Scientist: The target is a bacterial type II toxin-antitoxin system RelE/ParE family toxin: MAANVGNRKRGQVSDQRRLVWFPEALADLRRLQDFVFANNPTAAAKAAKRILEAAAKLRTHPFLGRPVEDISHHEFRDLSVAFGKAGYVLRYAVTDDAVILMKIWHSREDRTPSH

The starting minibinder is: QNEEGMKGLSPAEKEFVRMYTKFSKKLRKVSKKIKKRGYPTYSEGYKDPEIRADFQELNKMLSDEIEHLDENQ

The predicted pose of the binder on its target:
Amino acid sequence: MAANVGNRKRGQVSDQRRLVWFPEALADLRRLQDFVFANNPTAAAKAAKRILEAAAKLRTHPFLGRPVEDISHHEFRDLSVAFGKAGYVLRYAVTDDAVILMKIWHSREDRTPSH
Amino acid sequence: QNEEGMKGLSPAEKEFVRMYTKFSKKLRKVSKKIKKRGYPTYSEGYKDPEIRADFQELNKMLSDEIEHLDENQ
């Protein structure tokens, strides 16, 4: 919408994108948290904090993740997030004004073709 | 005695745990609603206007948490 052009000078910095979490990314986040919560609720929250911090960085560094080779679209990317003895992968798409979190998985999970 | 839960969390870390616990609790309730209504996936549940609004609120909760993390930098 052209109506938002006037707001750009005050509320929207052209080098910062919004984060949007797809329903499936929220499902992934719940699944990962349920797995960790069985052991330690505080550790589960810390893991979530690391994931949120990594996702937040994508707002200003949207191309930090590696392109997903199987799709050939440069807008699909995977960001690896190290955490303790486990790691996470964030799969996301980049638009002009948003980063869309699509999938999240733990590095020890069976790899599922996401595309 | 929960030694892990009492180990040296800063006030900011405790606040994050509380905020994320609230988010996690709502997400679990939404997951139960999706299953109870017979949707096979979150994406199918999203077609339900009430569940779509729930996902929009969950997104806002995460955005708020992320903005709070930025303010502490």
């Amino acid at each position: 919408m052209a109506a938002n052009v006037g707001n750009r000078k005050r509320g929207q910095v052209s080098d910062q994108r919004r984060l949007v979490w797809f329903p499936e990314a929220l499902a992934d986040l719940r699944r990962l948290q349920d797995f960790v919560f069985a052991n330690n609720p505080t550790a589960a929250a810390k893991a979530a904090k690391r994931i949120l911090e990594a996702a937040a960085k994508l707002r200003t560094h949207p191309f930090l993740g590696r392109p997903v080779e199987d799709i050939s679209h440069h807008e699909f990317r995977d960001l690896s997030v190290a955490f303790g003895k486990a790691g996470y992968v964030l799969r996301y798409a980049v638009t002009d004004d948003a980063v869309i979190l699509m999938k999240i998985w733990h590095s020890r999970e069976d790899r599922t073709p996401s595309h | 005695q929960n030694e892990e839960g009492m180990k040296g969390l800063s006030p900011a870390e405790k606040e994050f745990v509380r905020m994320y616990t609230k988010f996690s609790k709502k997400l679990r309730k939404v997951s139960k609603k999706i299953k109870k209504r017979g949707y096979p996936t979150y994406s199918e549940g999203y077609k339900d206007p009430e569940i779509r609004a729930d996902f929009q609120e969950l997104n806002k909760m995460l955005s708020d948490e992320i903005e709070h993390l930025d303010e502490n930098q």

Colleague: Every structure and outcome here is a structural model's prediction, plausible but unverified by measurement.

Scientist: Does R28Q make the binder bind the target better?

Colleague: No, predicted binding stays about the same. In the binder's first helix, R28 forms a salt bridge with target D34, whereas glutamine rests against target R30. The bridge seems dispensable, and we keep the starting design as the template.

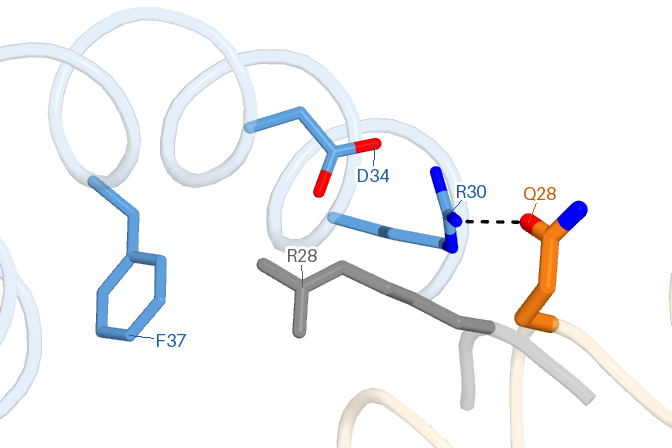
R28Q near target R30, D34 and F37, with the old side chain gray, the new one orange and target residues blue. Throughout, dashed lines are the polar contacts of just the one model drawn; some don't hold up in repeat predictions, and the text doesn't count them.

Scientist: If L62Y were adopted, would it be worth keeping?

Colleague: No, predicted binding declines sharply. This third-helix leucine sits against target W21 and L52. Tyrosine adds target L19 and a hydrogen bond to the L52 backbone, but binder I66 and L69 lose target A56 and K49, respectively. The bulky ring may unseat the helix.

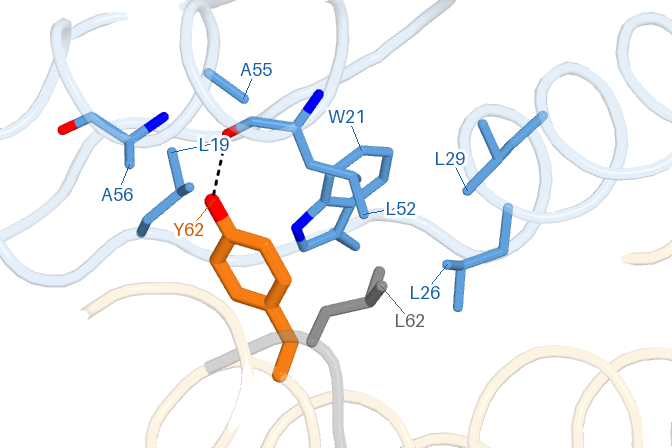
L62Y among target L19, W21, L29 and L52.

Scientist: Should I prioritize S43T when choosing binders to make?

Colleague: No particular reason; expected binding is essentially unchanged. Both residues offer a hydroxyl from the second helix and hydrogen-bond to target E24. Serine stays.

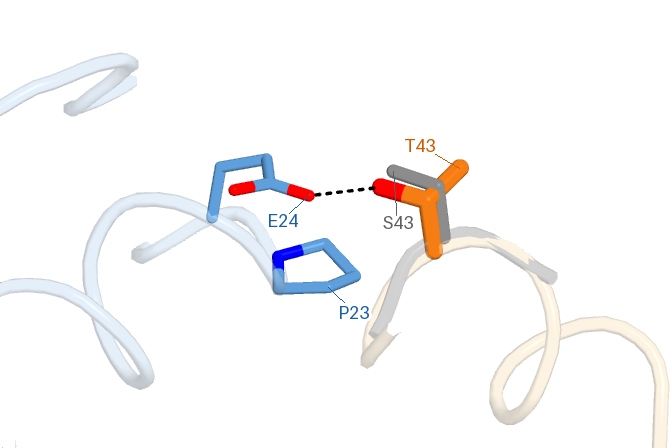
S43T beside target P23 and E24.

Scientist: Does I66V improve binding?

Colleague: No, modelled binding is about level. In the third helix, valine retains isoleucine's contacts with target L52 and A56 and adds L19 and R59. Either branched hydrophobic residue apparently fits, and the template stands.

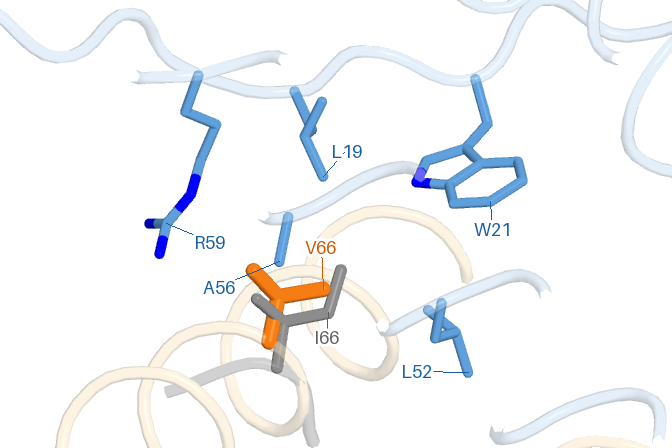
I66V near target L19, L52, A56 and R59.

Scientist: Would V17N/L27V/S31D/N59G be worth adopting?

Colleague: No, predicted binding drops steeply. Along the first helix, N17 only grazes target A45, V27 loses target L26, and D31 lets go of target R30. In the third, glycine gives up N59's packing and hydrogen bond to the backbone of target W21. These losses may add up, but no single replacement can be blamed.

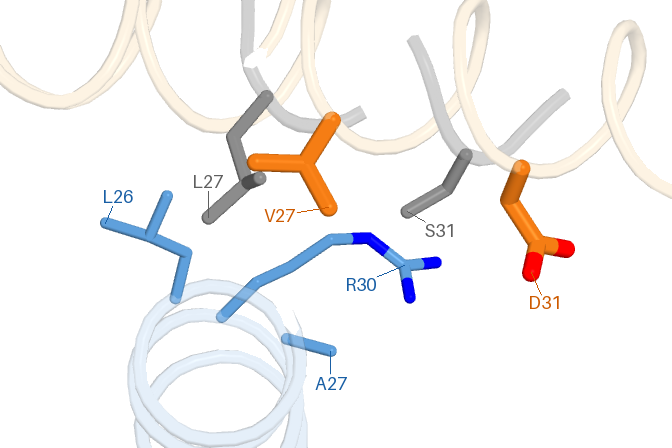
L27V and S31D with target L26, A27 and R30.

Scientist: Should F23H be a priority?

Colleague: No, expected binding falls. Binder F23, in the first helix, lies against target L29, while histidine merely brushes target L26. A smaller, more polar ring probably suits these leucines less well.

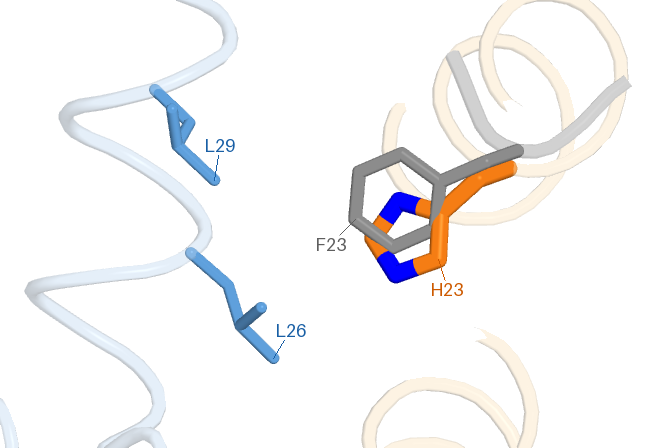
F23H beside target L26 and L29.

Scientist: Does L27Q make it bind better?

Colleague: Yes, predicted binding goes up. Glutamine keeps leucine's contacts with target L26 and R30, adds target A27, and hydrogen-bonds to R30. Its carbon chain can pack while its amide takes a polar partner, which may explain the gain. This becomes the template.

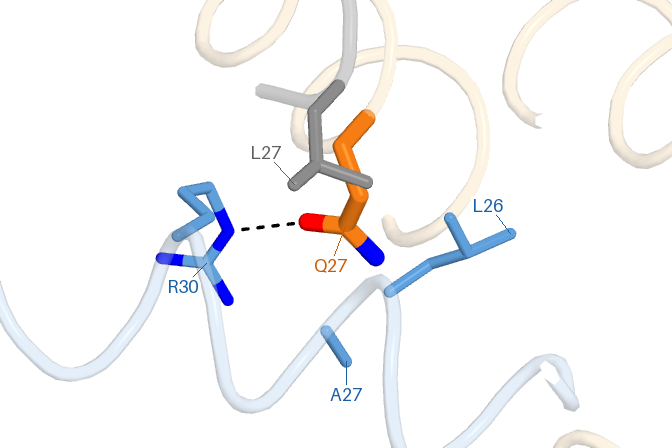
L27Q against target L26, A27 and R30.

Scientist: Would V17K/F55M/I66V/L69Y be worth keeping?

Colleague: No, modelled binding declines drastically, and the binder cannot be placed reliably. In the template, V17 meets target A45, F55 meets P23 and L26, I66 meets L52 and A56, and L69 meets K49. I66V alone was tolerated earlier, so suspicion falls on the others or the combination.

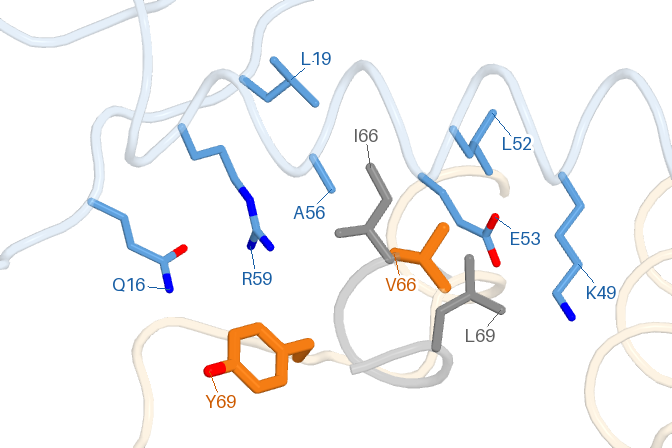
I66V and L69Y laid onto the template's pose, near target K49, L52, A56 and R59.

Scientist: Should I prioritize V17Q/Y42L/E65Q/D70E?

Colleague: Yes, predicted binding rises, and all four enter the template. Position 17 still touches target A45, 65 still touches L52, and 70 keeps its salt bridge with R59. Leucine at 42, in the second helix, retains target P23 and E24 but loses A27. The contacts don't explain the gain or single out a replacement.

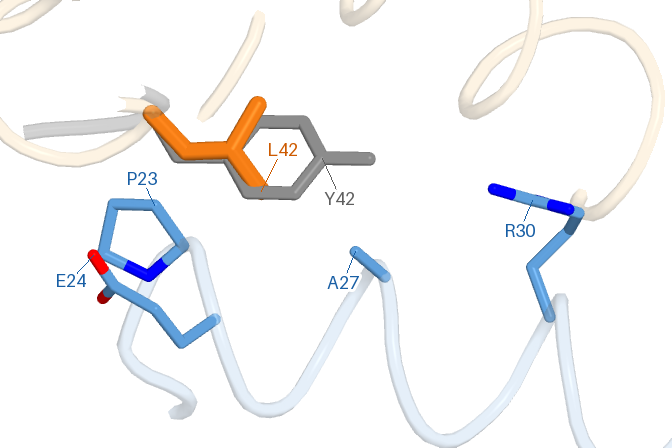
Y42L near target P23, E24 and A27.

Scientist: Does L9I/F16E/L58I/Q65R strengthen binding?

Colleague: No, it is predicted to bind far worse. Binder F16, in the first helix, covers target A45, A48, K49 and L52, and glutamate holds none of them. Loop residue 9 loses a faint touch on target T42, while I58 and R65 retain target L26 and L52, respectively. A charge on that largely nonpolar patch is the likeliest culprit, though F16E isn't isolated.

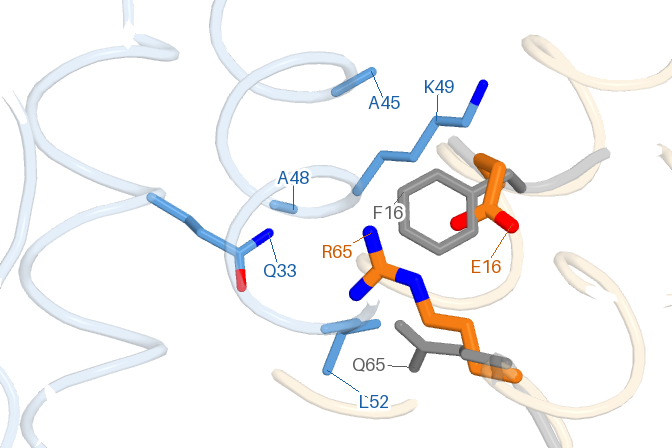
F16E and Q65R near target A45, A48, K49 and L52.

Scientist: Is M6Q worth adopting?

Colleague: Not especially; computed binding barely changes. Neither residue at this loop position makes lasting contact with the target, so methionine stays.

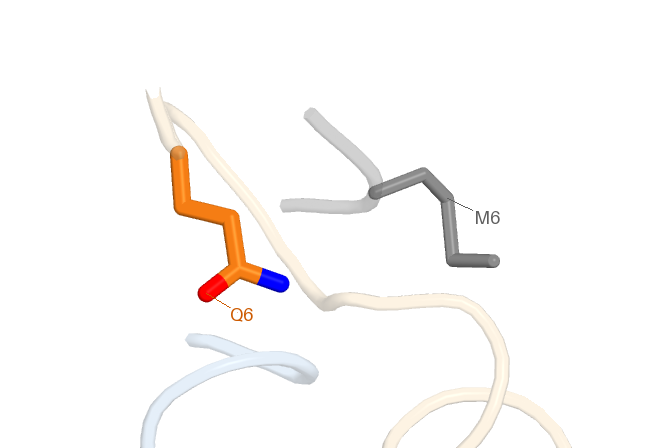
M6Q, with the old binder laid onto the new pose and no target residue close enough to draw.

Scientist: Should I prioritize Q27L?

Colleague: No, expected binding falls. Leucine still meets target L26 and R30, but the A27 contact and the hydrogen bond to R30 disappear. That supports a role for the amide in this template.

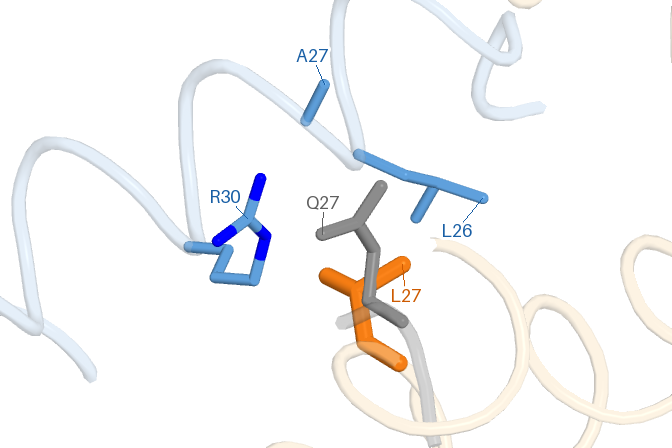
Q27L beside target L26, A27 and R30.

Scientist: Does E4P/F23D/L62A/L69R bind better?

Colleague: No, predicted binding is much worse, with no trustworthy arrangement of the complex. Loop residue E4 has no stable target contact, but F23 covers target L26 and L29, L62 covers W21 and L29, and L69 covers K49 and L52. Charging or shrinking these hydrophobic side chains together plausibly dismantles the interface.

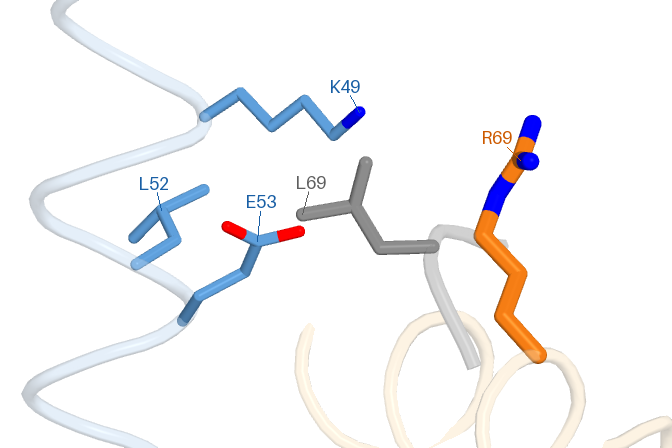
L69R laid onto the template's pose, near target K49, L52 and E53.

Scientist: Would F16I/F23V/S24P/L58K be worth keeping?

Colleague: No, modelled binding declines severely, and where the binder sits becomes uncertain. Both phenylalanines lose their rings, and lysine replaces the leucine against target L26. Binder S24 only skims target R30, Q33 and D34, but proline there could disrupt the first helix. Their effects can't be separated.

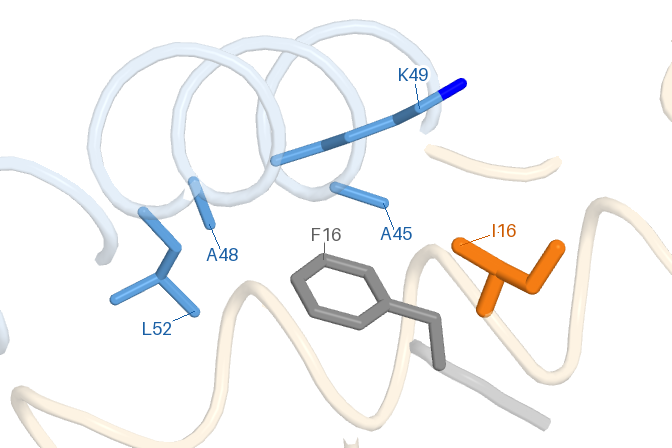
F16I laid onto the template's pose, near target A45, A48, K49 and L52.

Scientist: Should Q17V/Q27L/L42Y/E70D be a priority?

Colleague: No particular reason; predicted binding is about the same, and the template stands. V17 keeps target A45 and D70 keeps the bridge to R59. L27 loses the hydrogen bond to target R30, while Y42 gains target L26 and A27 but loses E24. Since Q27L alone was unfavorable, its effect seems to depend on the surrounding residues. This variant differs from the start only by E65Q, which indirectly suggests that replacement helps.

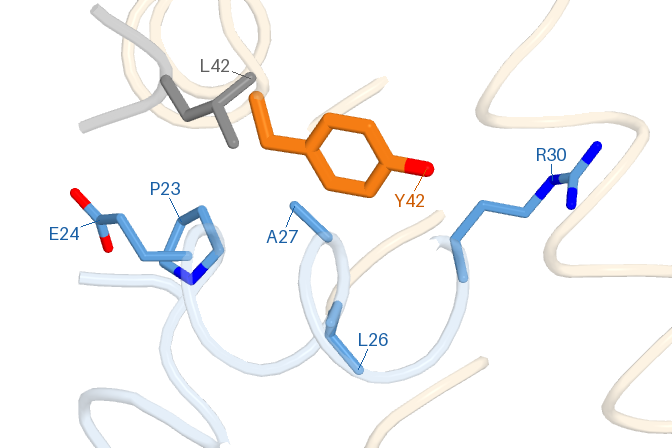
L42Y near target P23, E24, L26 and A27.

Scientist: Does F55Y/N59Y/L62M/E70V improve binding?

Colleague: No, it is expected to bind far worse, and no dependable binding position emerges. In the template's third helix, F55 touches target P23, N59 hydrogen-bonds to the W21 backbone, L62 meets W21 and L29, and E70 pairs with R59. Valine cannot form that salt bridge, and tyrosine at 59 may crowd W21, but the cause is unresolved.

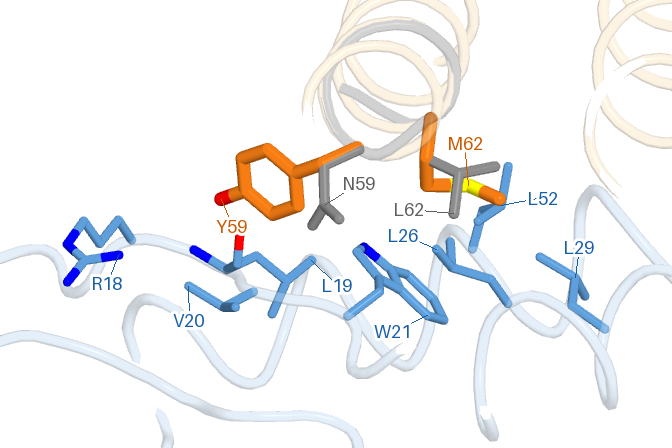
N59Y and L62M laid onto the template's pose, near target W21, L26, L29 and L52.

Scientist: Which design comes out best overall?

Colleague: The template carrying V17Q/L27Q/Y42L/E65Q/D70E. It is predicted to bind far better than the start, with a confidently modelled interface.

Its sequence is: QNEEGMKGLSPAEKEFQRMYTKFSKKQRKVSKKIKKRGYPTLSEGYKDPEIRADFQELNKMLSDQIEHLEENQ

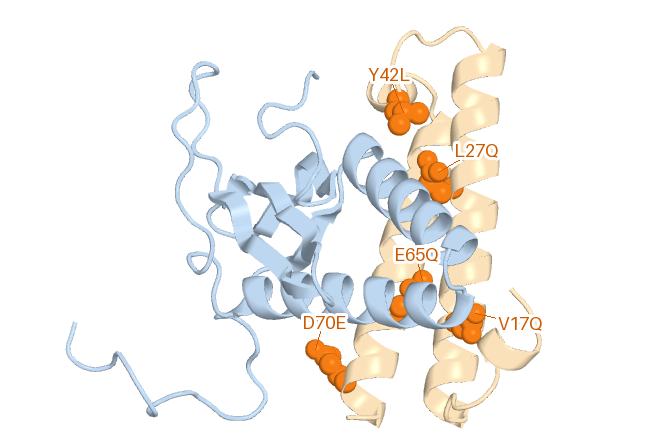
The final complex, with the target pale blue, the binder pale orange and side chains that differ from the start as orange spheres.

Scientist: What does this target want from a binder?

Colleague: The predictions favor a hydrophobic core: binder F16 over target A45, A48, K49 and L52, F23 on target L26 and L29, and leucine at 62 against target W21 and L29. Binder Y20, F55, L58, I66 and L69 extend that surface, and valine is tolerated at 66.

Around the core, they favor glutamine at 27 for target R30, depending on context, and probably glutamine at 65 beside target L52. The best design also has a small hydroxyl residue at 43 for target E24, asparagine at 59 for the target's W21 backbone, and an acid at 70 for target R59, though none is shown to be essential. Positions 6 and 28 accept glutamine with little effect.

They argue against tyrosine at 62 and histidine at 23. Charging or shrinking core residues and putting proline in the first helix also look risky, although that evidence comes from combined replacements.